# Editing a minibinder against a thioredoxin family protein

The target is a thioredoxin family protein from the TACK group, possibly one domain of it: MRGALEVVLFSKRGCHLCEPVEAEIRSTAIIGTGLTVVDIDEDSVLHDKYWLRIPVVRVEGEDVFEAKMMDQEGEWKNRLAHILGW

The starting design is a helical minibinder of 94 residues: NRRRRLRRRLLNFLLKYAYLFTEDQIDFLIEIIEALVNGASKKEIIKLVKEFVKEVGDPFLQRKEKQIEDAINEAESPEDIFNVVFILALSLNQ

Here is the predicted structure of the unmutated complex.
Amino acid sequence: MRGALEVVLFSKRGCHLCEPVEAEIRSTAIIGTGLTVVDIDEDSVLHDKYWLRIPVVRVEGEDVFEAKMMDQEGEWKNRLAHILGW
Amino acid sequence: NRRRRLRRRLLNFLLKYAYLFTEDQIDFLIEIIEALVNGASKKEIIKLVKEFVKEVGDPFLQRKEKQIEDAINEAESPEDIFNVVFILALSLNQ
């Protein structure tokens, strides 16, 4: 297995779209994946950047998934799993 | 047909989360769905959103009109446009 994957989820309290994305990351990420959940309300710069885009998933410093990629049928889960190395 | 399929997909998505919104927010989101289904341009959608932001009178949203416009312009599909507007409306209920 390769080394630990650094994953950041940009989120906020009450973000109902963020909840299933967090759950998917926790259930599909390989062992050793470091997930940090960042509350964008804690930083005005982050809030300005992400408030219309959350949930945003950053892997190894690159934003690779965001809210507009979510579909009702759930195919976003497969895309996210692929991104996370599954 | 693509228009009928698009309407169904967007309405089903809204229905799943409808309990999170006020009646005025639901009316607005339905208006956006109808416009998108009928082939409204990004410019037309931006106009509807700006009218909604003005009507709501929320100072944060008013300061962010340029960012909202840019997000809609960067969207690659009607579904993406709807998701931007959906998240905007959801932000009012925090």

The site on the target combines helical residues (H16, L17, P20, H47, D48, A67, K68, M70 and D71) with loop residues (K12, G14, W51 to I54, Q72 and E73). Every structure and outcome here is computed, and none is measured.

Each round edits the parent, the best design so far. The first parent is the starting design, which the model cannot place on the target with confidence. From here on, residues belong to the binder unless marked as the target's.

## Round 1: K64→R

With K64→R in helix 4, the binder appears, in the model, to bind just as tightly. Arginine preserves the positive charge, and neither version has a reliable placement from which to read contacts. The parent keeps K64.

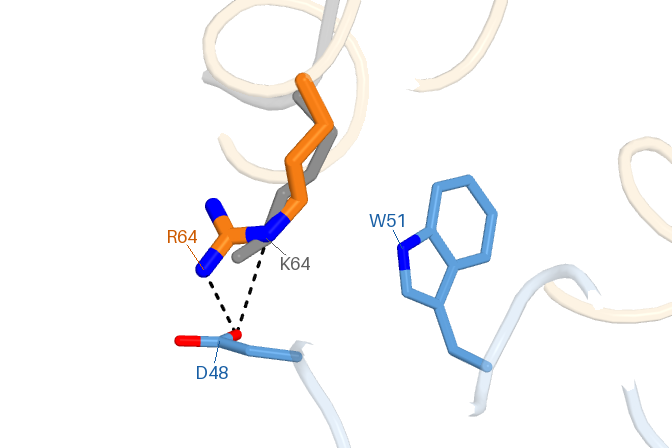
K64→R with target D48 and W51, showing the old side chain in gray, the new one in orange and target residues in blue. In every panel, a dashed line is a polar contact in that particular model; the description keeps to bonds found in a majority of the models.

## Round 2: Q94→E

The predicted interface after Q94→E is plausibly as stable as before. The edit adds a negative charge to the binder's last residue, but the binding geometry remains uncertain. It is not kept.

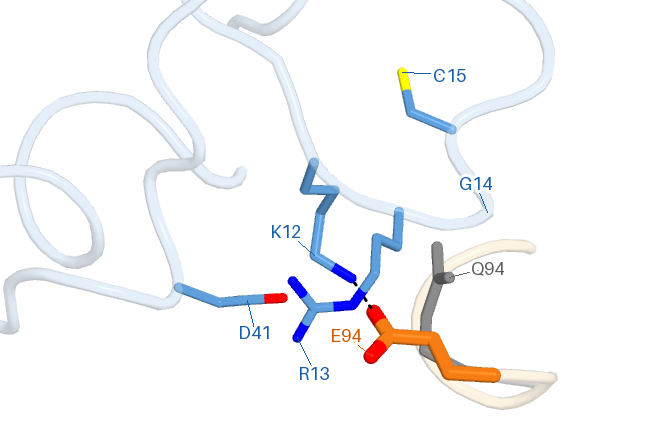
Q94→E with target K12, R13, G14, C15 and D41.

## Round 3: I87→Q

Per the model, I87→Q in helix 5 probably boosts affinity. The binder now takes up a defined position, with Q87 resting against target L52 and hydrogen bonding to the backbone of target I54. Isoleucine's side chain cannot form that bond, which suggests that a polar tip helps locate the helix. This design becomes the parent.

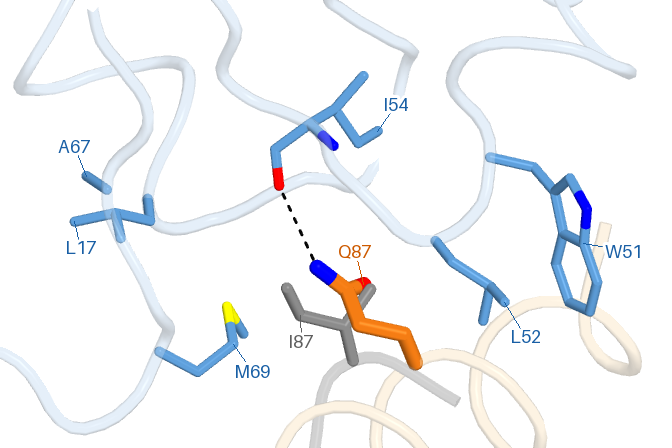
I87→Q with target residues including L52 and I54.

## Round 4: Y19→F

With Y19→F in helix 1, the binder is predicted to bind about as tightly. Removing the hydroxyl removes a hydrogen bond to target H16, and F19 makes no lasting contact in its place. That bond seems to contribute little in this parent, which stays unchanged.

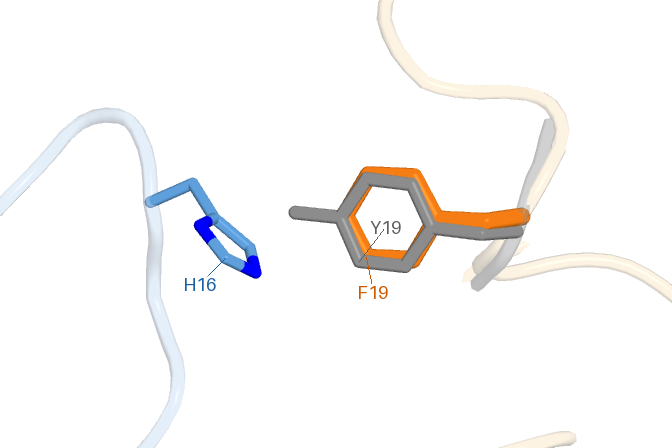
Y19→F with target H16.

## Round 5: E79→T

The modelled interface after E79→T in helix 5 is plausibly no more or less stable. E79 only grazes target M70, whereas threonine sits against it, and R9 gains a hydrogen bond to the backbone of that methionine. These additions bring no clear benefit, and the edit is dropped.

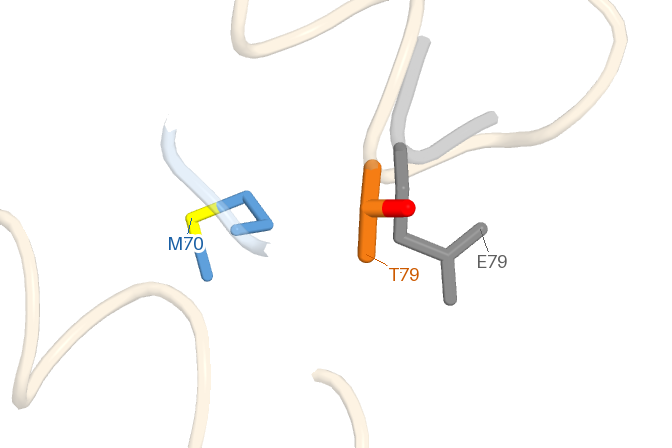
E79→T with target M70.

## Round 6: Q67→M, F86→L and S91→A

Per the model, Q67→M, F86→L and S91→A together probably leave affinity unaltered. In helix 4, Q67 lies against target W51 and hydrogen bonds to it and to the backbone of target D48; methionine merely leans on target D48. In helix 5, F86 contacts target M69, while the smaller leucine just brushes target M70. A91, like serine, touches target W51.

Meanwhile, K64 gains a hydrogen bond to target H47, and L90 meets target M69. Gains may offset losses, and the parent stands.

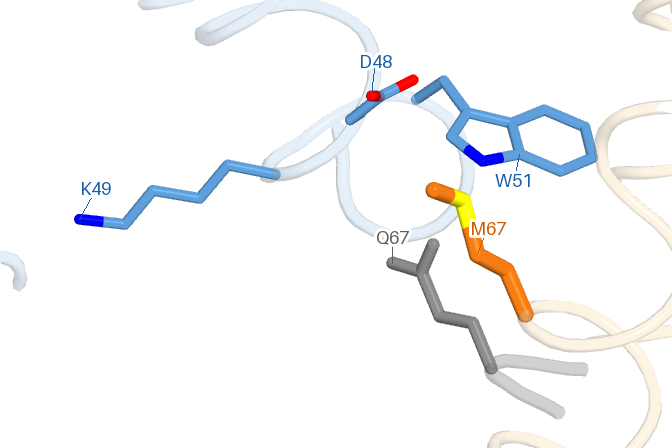
Q67→M with target D48, K49 and W51.

## Round 7: F13→L and K64→W

With F13→L and K64→W, the binder is predicted to bind less tightly, and its placement becomes uncertain. In the parent, F13 in helix 1 lies against target M69 and M70, while K64 forms a salt bridge with target D48 and rests on target W51. Leucine offers less surface, and tryptophan has no charge to pair with aspartate. Either could be responsible, and both are discarded.

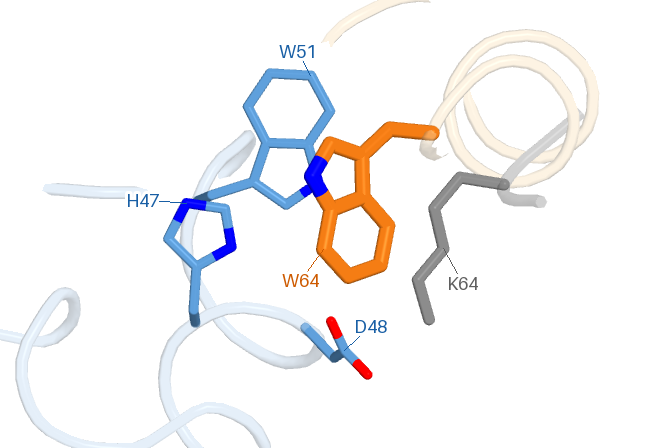
K64→W with target H47, D48 and W51.

## Round 8: F13→A, K64→L and E79→M

The computed interface after F13→A, K64→L and E79→M is plausibly less stable, again without a dependable placement. Alanine removes the ring that meets target M69 and M70, leucine cannot form the salt bridge to target D48, and methionine replaces a residue at the interface's fringe. As in round 7, positions 13 and 64 change together, so their effects cannot be separated. The parent is retained.

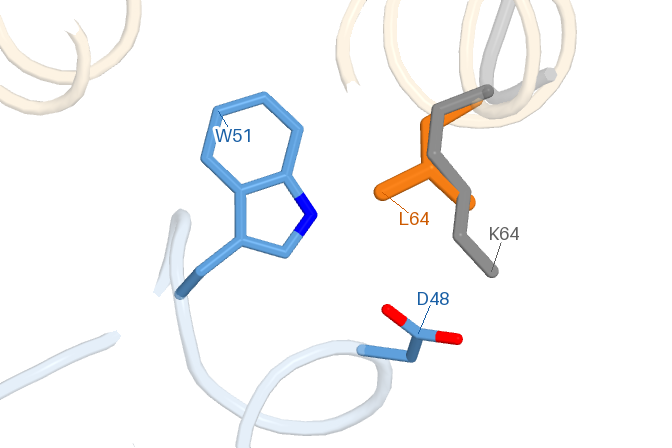
K64→L with target D48 and W51.

## Round 9: Q87→K

Per the model, Q87→K probably does not alter affinity. Lysine keeps the contact with target L52 and the bond to the backbone of target I54, and adds contact with target L17 and bonds to the backbone of target R53 and A67. Both side chains have a flexible stem and a hydrogen bond donor at the tip, which may be what this position needs. Q87 stays.

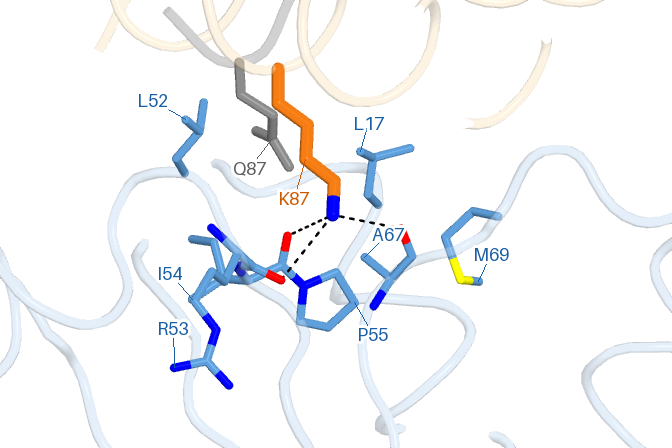
Q87→K with target residues including L17, L52, R53, I54 and A67.

## Round 10: F13→W, L61→M and Q87→F

With F13→W, L61→M and Q87→F, the binder is expected to bind less tightly, and the model no longer settles on a placement. The edits enlarge the ring beside target M69 and M70, replace a helix 4 leucine that contacts target W51, and remove the donor to the backbone of target I54. Losing that donor fits rounds 3 and 9 as an explanation, but the other edits may contribute. None is kept.

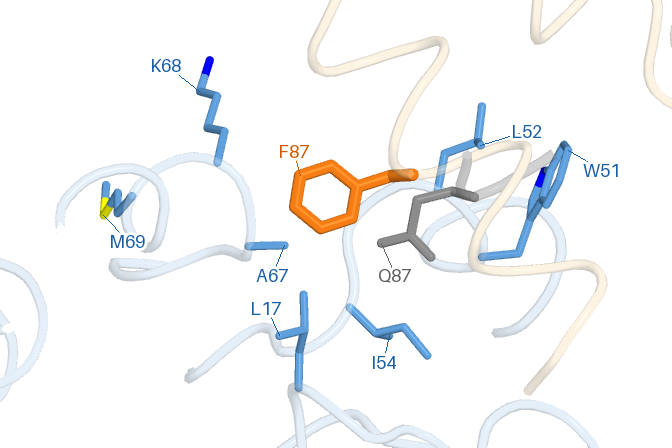
Q87→F with target residues including L52 and I54.

## Round 11: N83→Y

The predicted interface after N83→Y in helix 5 is plausibly more stable. Asparagine touches target K68 and hydrogen bonds to the backbone of target M69. Tyrosine instead lies against target L17 and M70 and bonds to the backbone of target I54.

F13, Y17 and F86 all gain contact with target L17, with F86 leaving target M69. The benefit may come from this gathering of aromatic rings around a hydrophobic side chain. The variant becomes the parent.

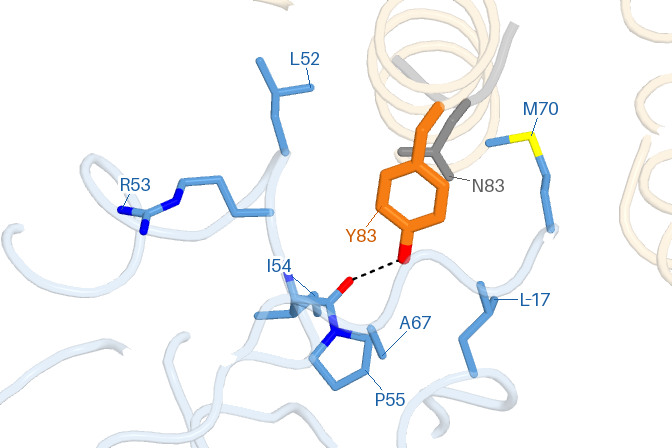
N83→Y with target residues including L17, I54 and M70.

## Round 12: D80→Q

Per the model, D80→Q in helix 5 probably lowers affinity. Both residues touch target K68, but only aspartate forms a salt bridge with it. The negative charge therefore seems to be what matters, and D80 is retained.

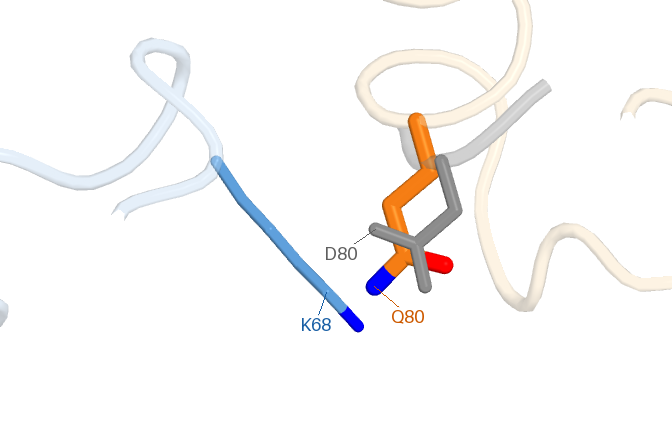
D80→Q with target K68.

## Round 13: E79→S and A89→V

With E79→S and A89→V, the binder is predicted to bind more tightly. E79 sits against target M70 in this parent, while serine only skims target D71. Position 89, also in helix 5, makes no persistent target contact with either side chain. F13 loses target M69, and V84 loses its firm contact with target L52. The contacts do not explain the gain, and neither edit can be credited alone. Both are carried forward.

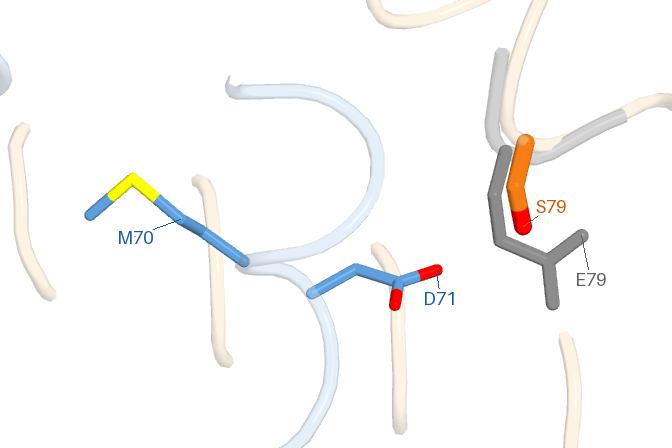
E79→S with target M70 and D71.

## Round 14: Y19→F

The modelled interface after Y19→F is plausibly less stable. Either ring only brushes target H16, but F86 loses contact with target L17, so the cost may be indirect. The same edit was neutral in round 4, showing that an outcome can depend on the parent. Y19 stays.

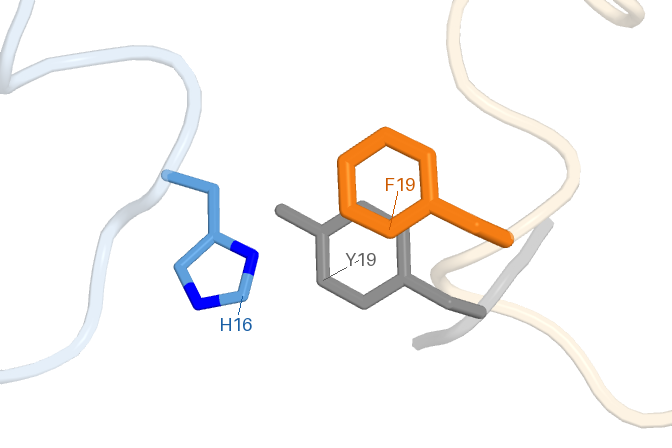
Y19→F with target H16.

## Round 15: K64→R

Per the model, K64→R probably lowers affinity sharply. Arginine retains both the salt bridge to target D48 and the contact with target W51, yet F86 again parts from target L17. Its broader head may shift the binder, an effect that could have gone unseen in round 1, when there was no settled placement to disturb. The parent keeps lysine.

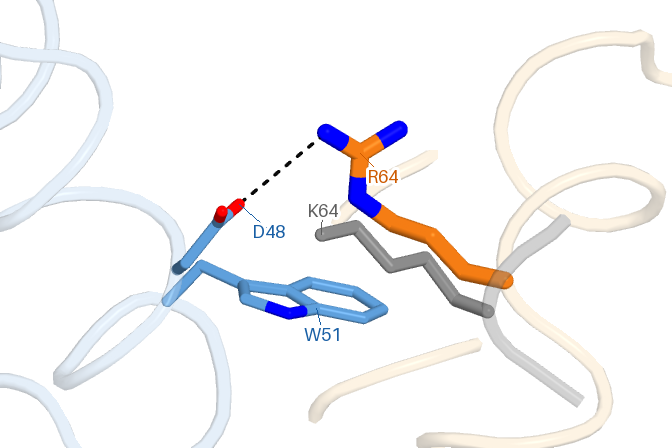
K64→R with target D48 and W51.

## Round 16: Y83→H and V84→I

With Y83→H and V84→I, the binder is predicted to bind much less tightly. In the current parent, Y83 rests against target K68. Histidine instead contacts target M70 and bonds to the backbone of target I54, while I84 presses on target L52, which valine only grazes.

In helix 1, R9 bonds to the backbone of target M70, L10 meets that same residue, and F13 regains target M69. These added contacts do not account for so large a loss. The pair is not kept.

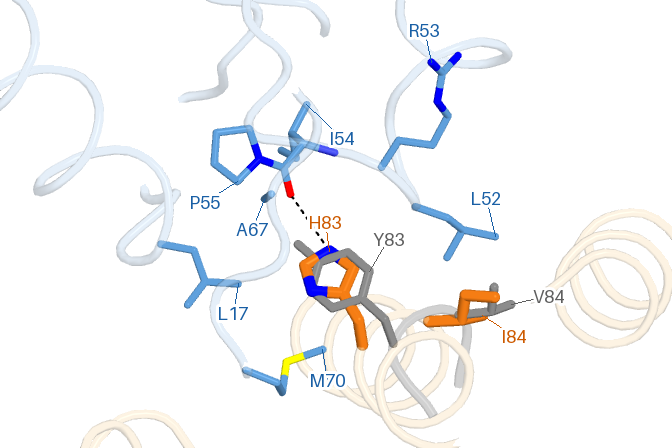
Y83→H and V84→I with target residues including L52, I54 and M70.

## Round 17: I30→K, Y83→H and V84→I

The computed interface after I30→K, Y83→H and V84→I is plausibly more stable. H83 preserves tyrosine's contact with target K68 and also touches and hydrogen bonds to target D71. I84, like valine, makes only glancing contact with target L52.

This variant differs from round 16 only by I30→K, so that edit reverses the outcome in this setting. Yet position 30, in helix 2, has no lasting target contact as either residue. It may act through the binder's fold or charge, but the contacts cannot say. All three edits enter the parent.

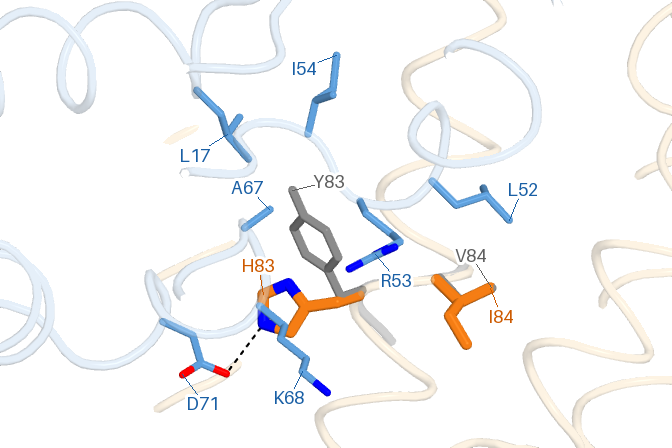
Y83→H and V84→I with target residues including L52, K68 and D71.

## Round 18: H83→Y

Per the model, H83→Y probably reduces affinity greatly. Tyrosine keeps histidine's contacts with target K68 and D71, including the hydrogen bond. However, R9 loses its close fit with target D71, D80 with target K68, and F86 with target L17. The larger ring may displace its neighbours in this arrangement, although it helped as a replacement for asparagine in round 11. H83 is retained.

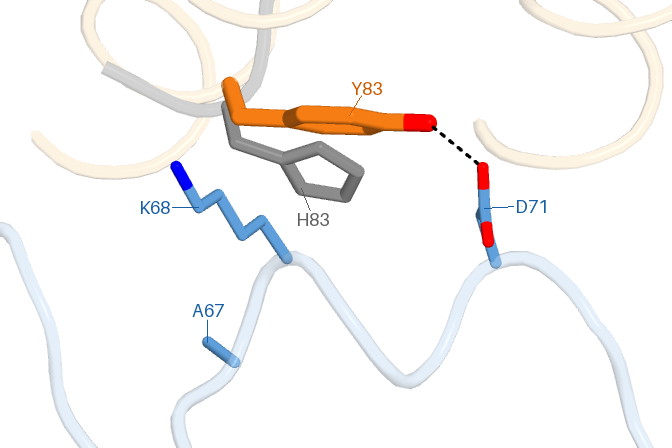
H83→Y with target A67, K68 and D71.

## Round 19: L88→M

With L88→M in helix 5, the binder appears, by prediction, to bind just as tightly. Leucine sits firmly against target W51, while methionine lightly touches target W51 and L52. The position seems to tolerate either hydrophobic side chain, and the parent is unchanged.

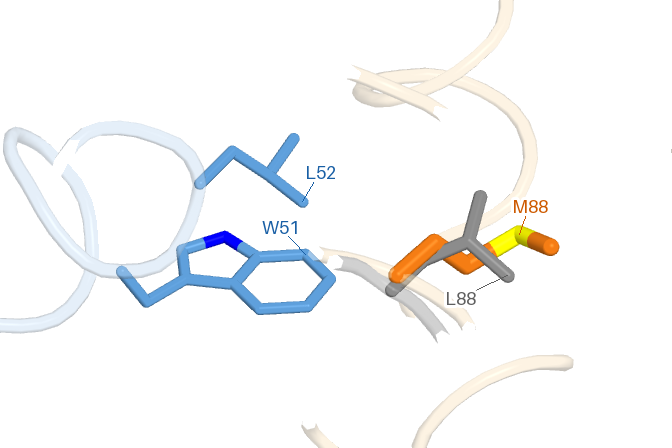
L88→M with target W51 and L52.

## The final design

The best design comes from round 17 and carries I30→K, E79→S, N83→H, V84→I, I87→Q and A89→V. It is predicted to bind far better than the starting design, and its interface is modelled with confidence.

Its sequence is: NRRRRLRRRLLNFLLKYAYLFTEDQIDFLKEIIEALVNGASKKEIIKLVKEFVKEVGDPFLQRKEKQIEDAINEAESPSDIFHIVFQLVLSLNQ

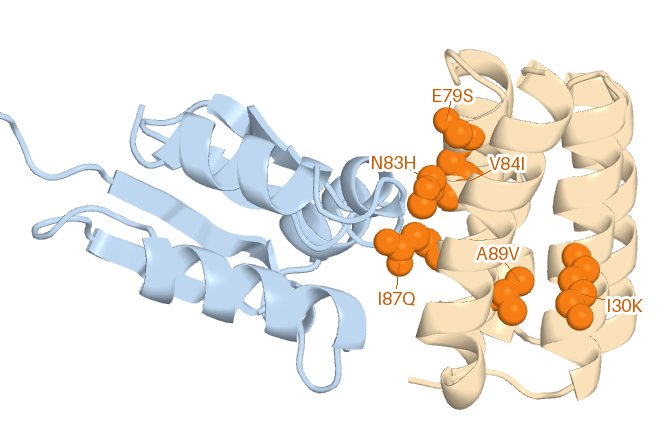
The whole final complex, with the target in pale blue, the binder in pale orange and side chains that differ from the start as orange spheres.

## What this target wants from a binder

The predictions favor a largely hydrophobic surround for target W51, supplied by F60, L61, I68, L88, S91 and the stems of K64 and Q67. They also favor aromatic rings around target L17, from F13, Y17 and F86. The F86 contact disappears in several variants predicted to be weaker, although it is not shown to be the cause.

Among polar positions, they favor glutamine or lysine at 87 to reach the backbone of target I54, aspartate at 80 to pair with target K68, and lysine at 64 to pair with target D48. Histidine at 83, bonding to target D71, is favored in the presence of K30. Salt bridges from R9 to target D71 and from K16 to target E73 also feature in the modelled interface, though no edit tests them.

The predictions argue against neutralizing D80, replacing F13 and K64 together, or, provisionally, placing a purely hydrophobic residue at 87. Once the interface has taken its later form, even the conservative edits Y19→F, K64→R and H83→Y are disfavored. Extra contacts alone do not ensure a predicted gain, so each edit is best judged in the parent that will carry it.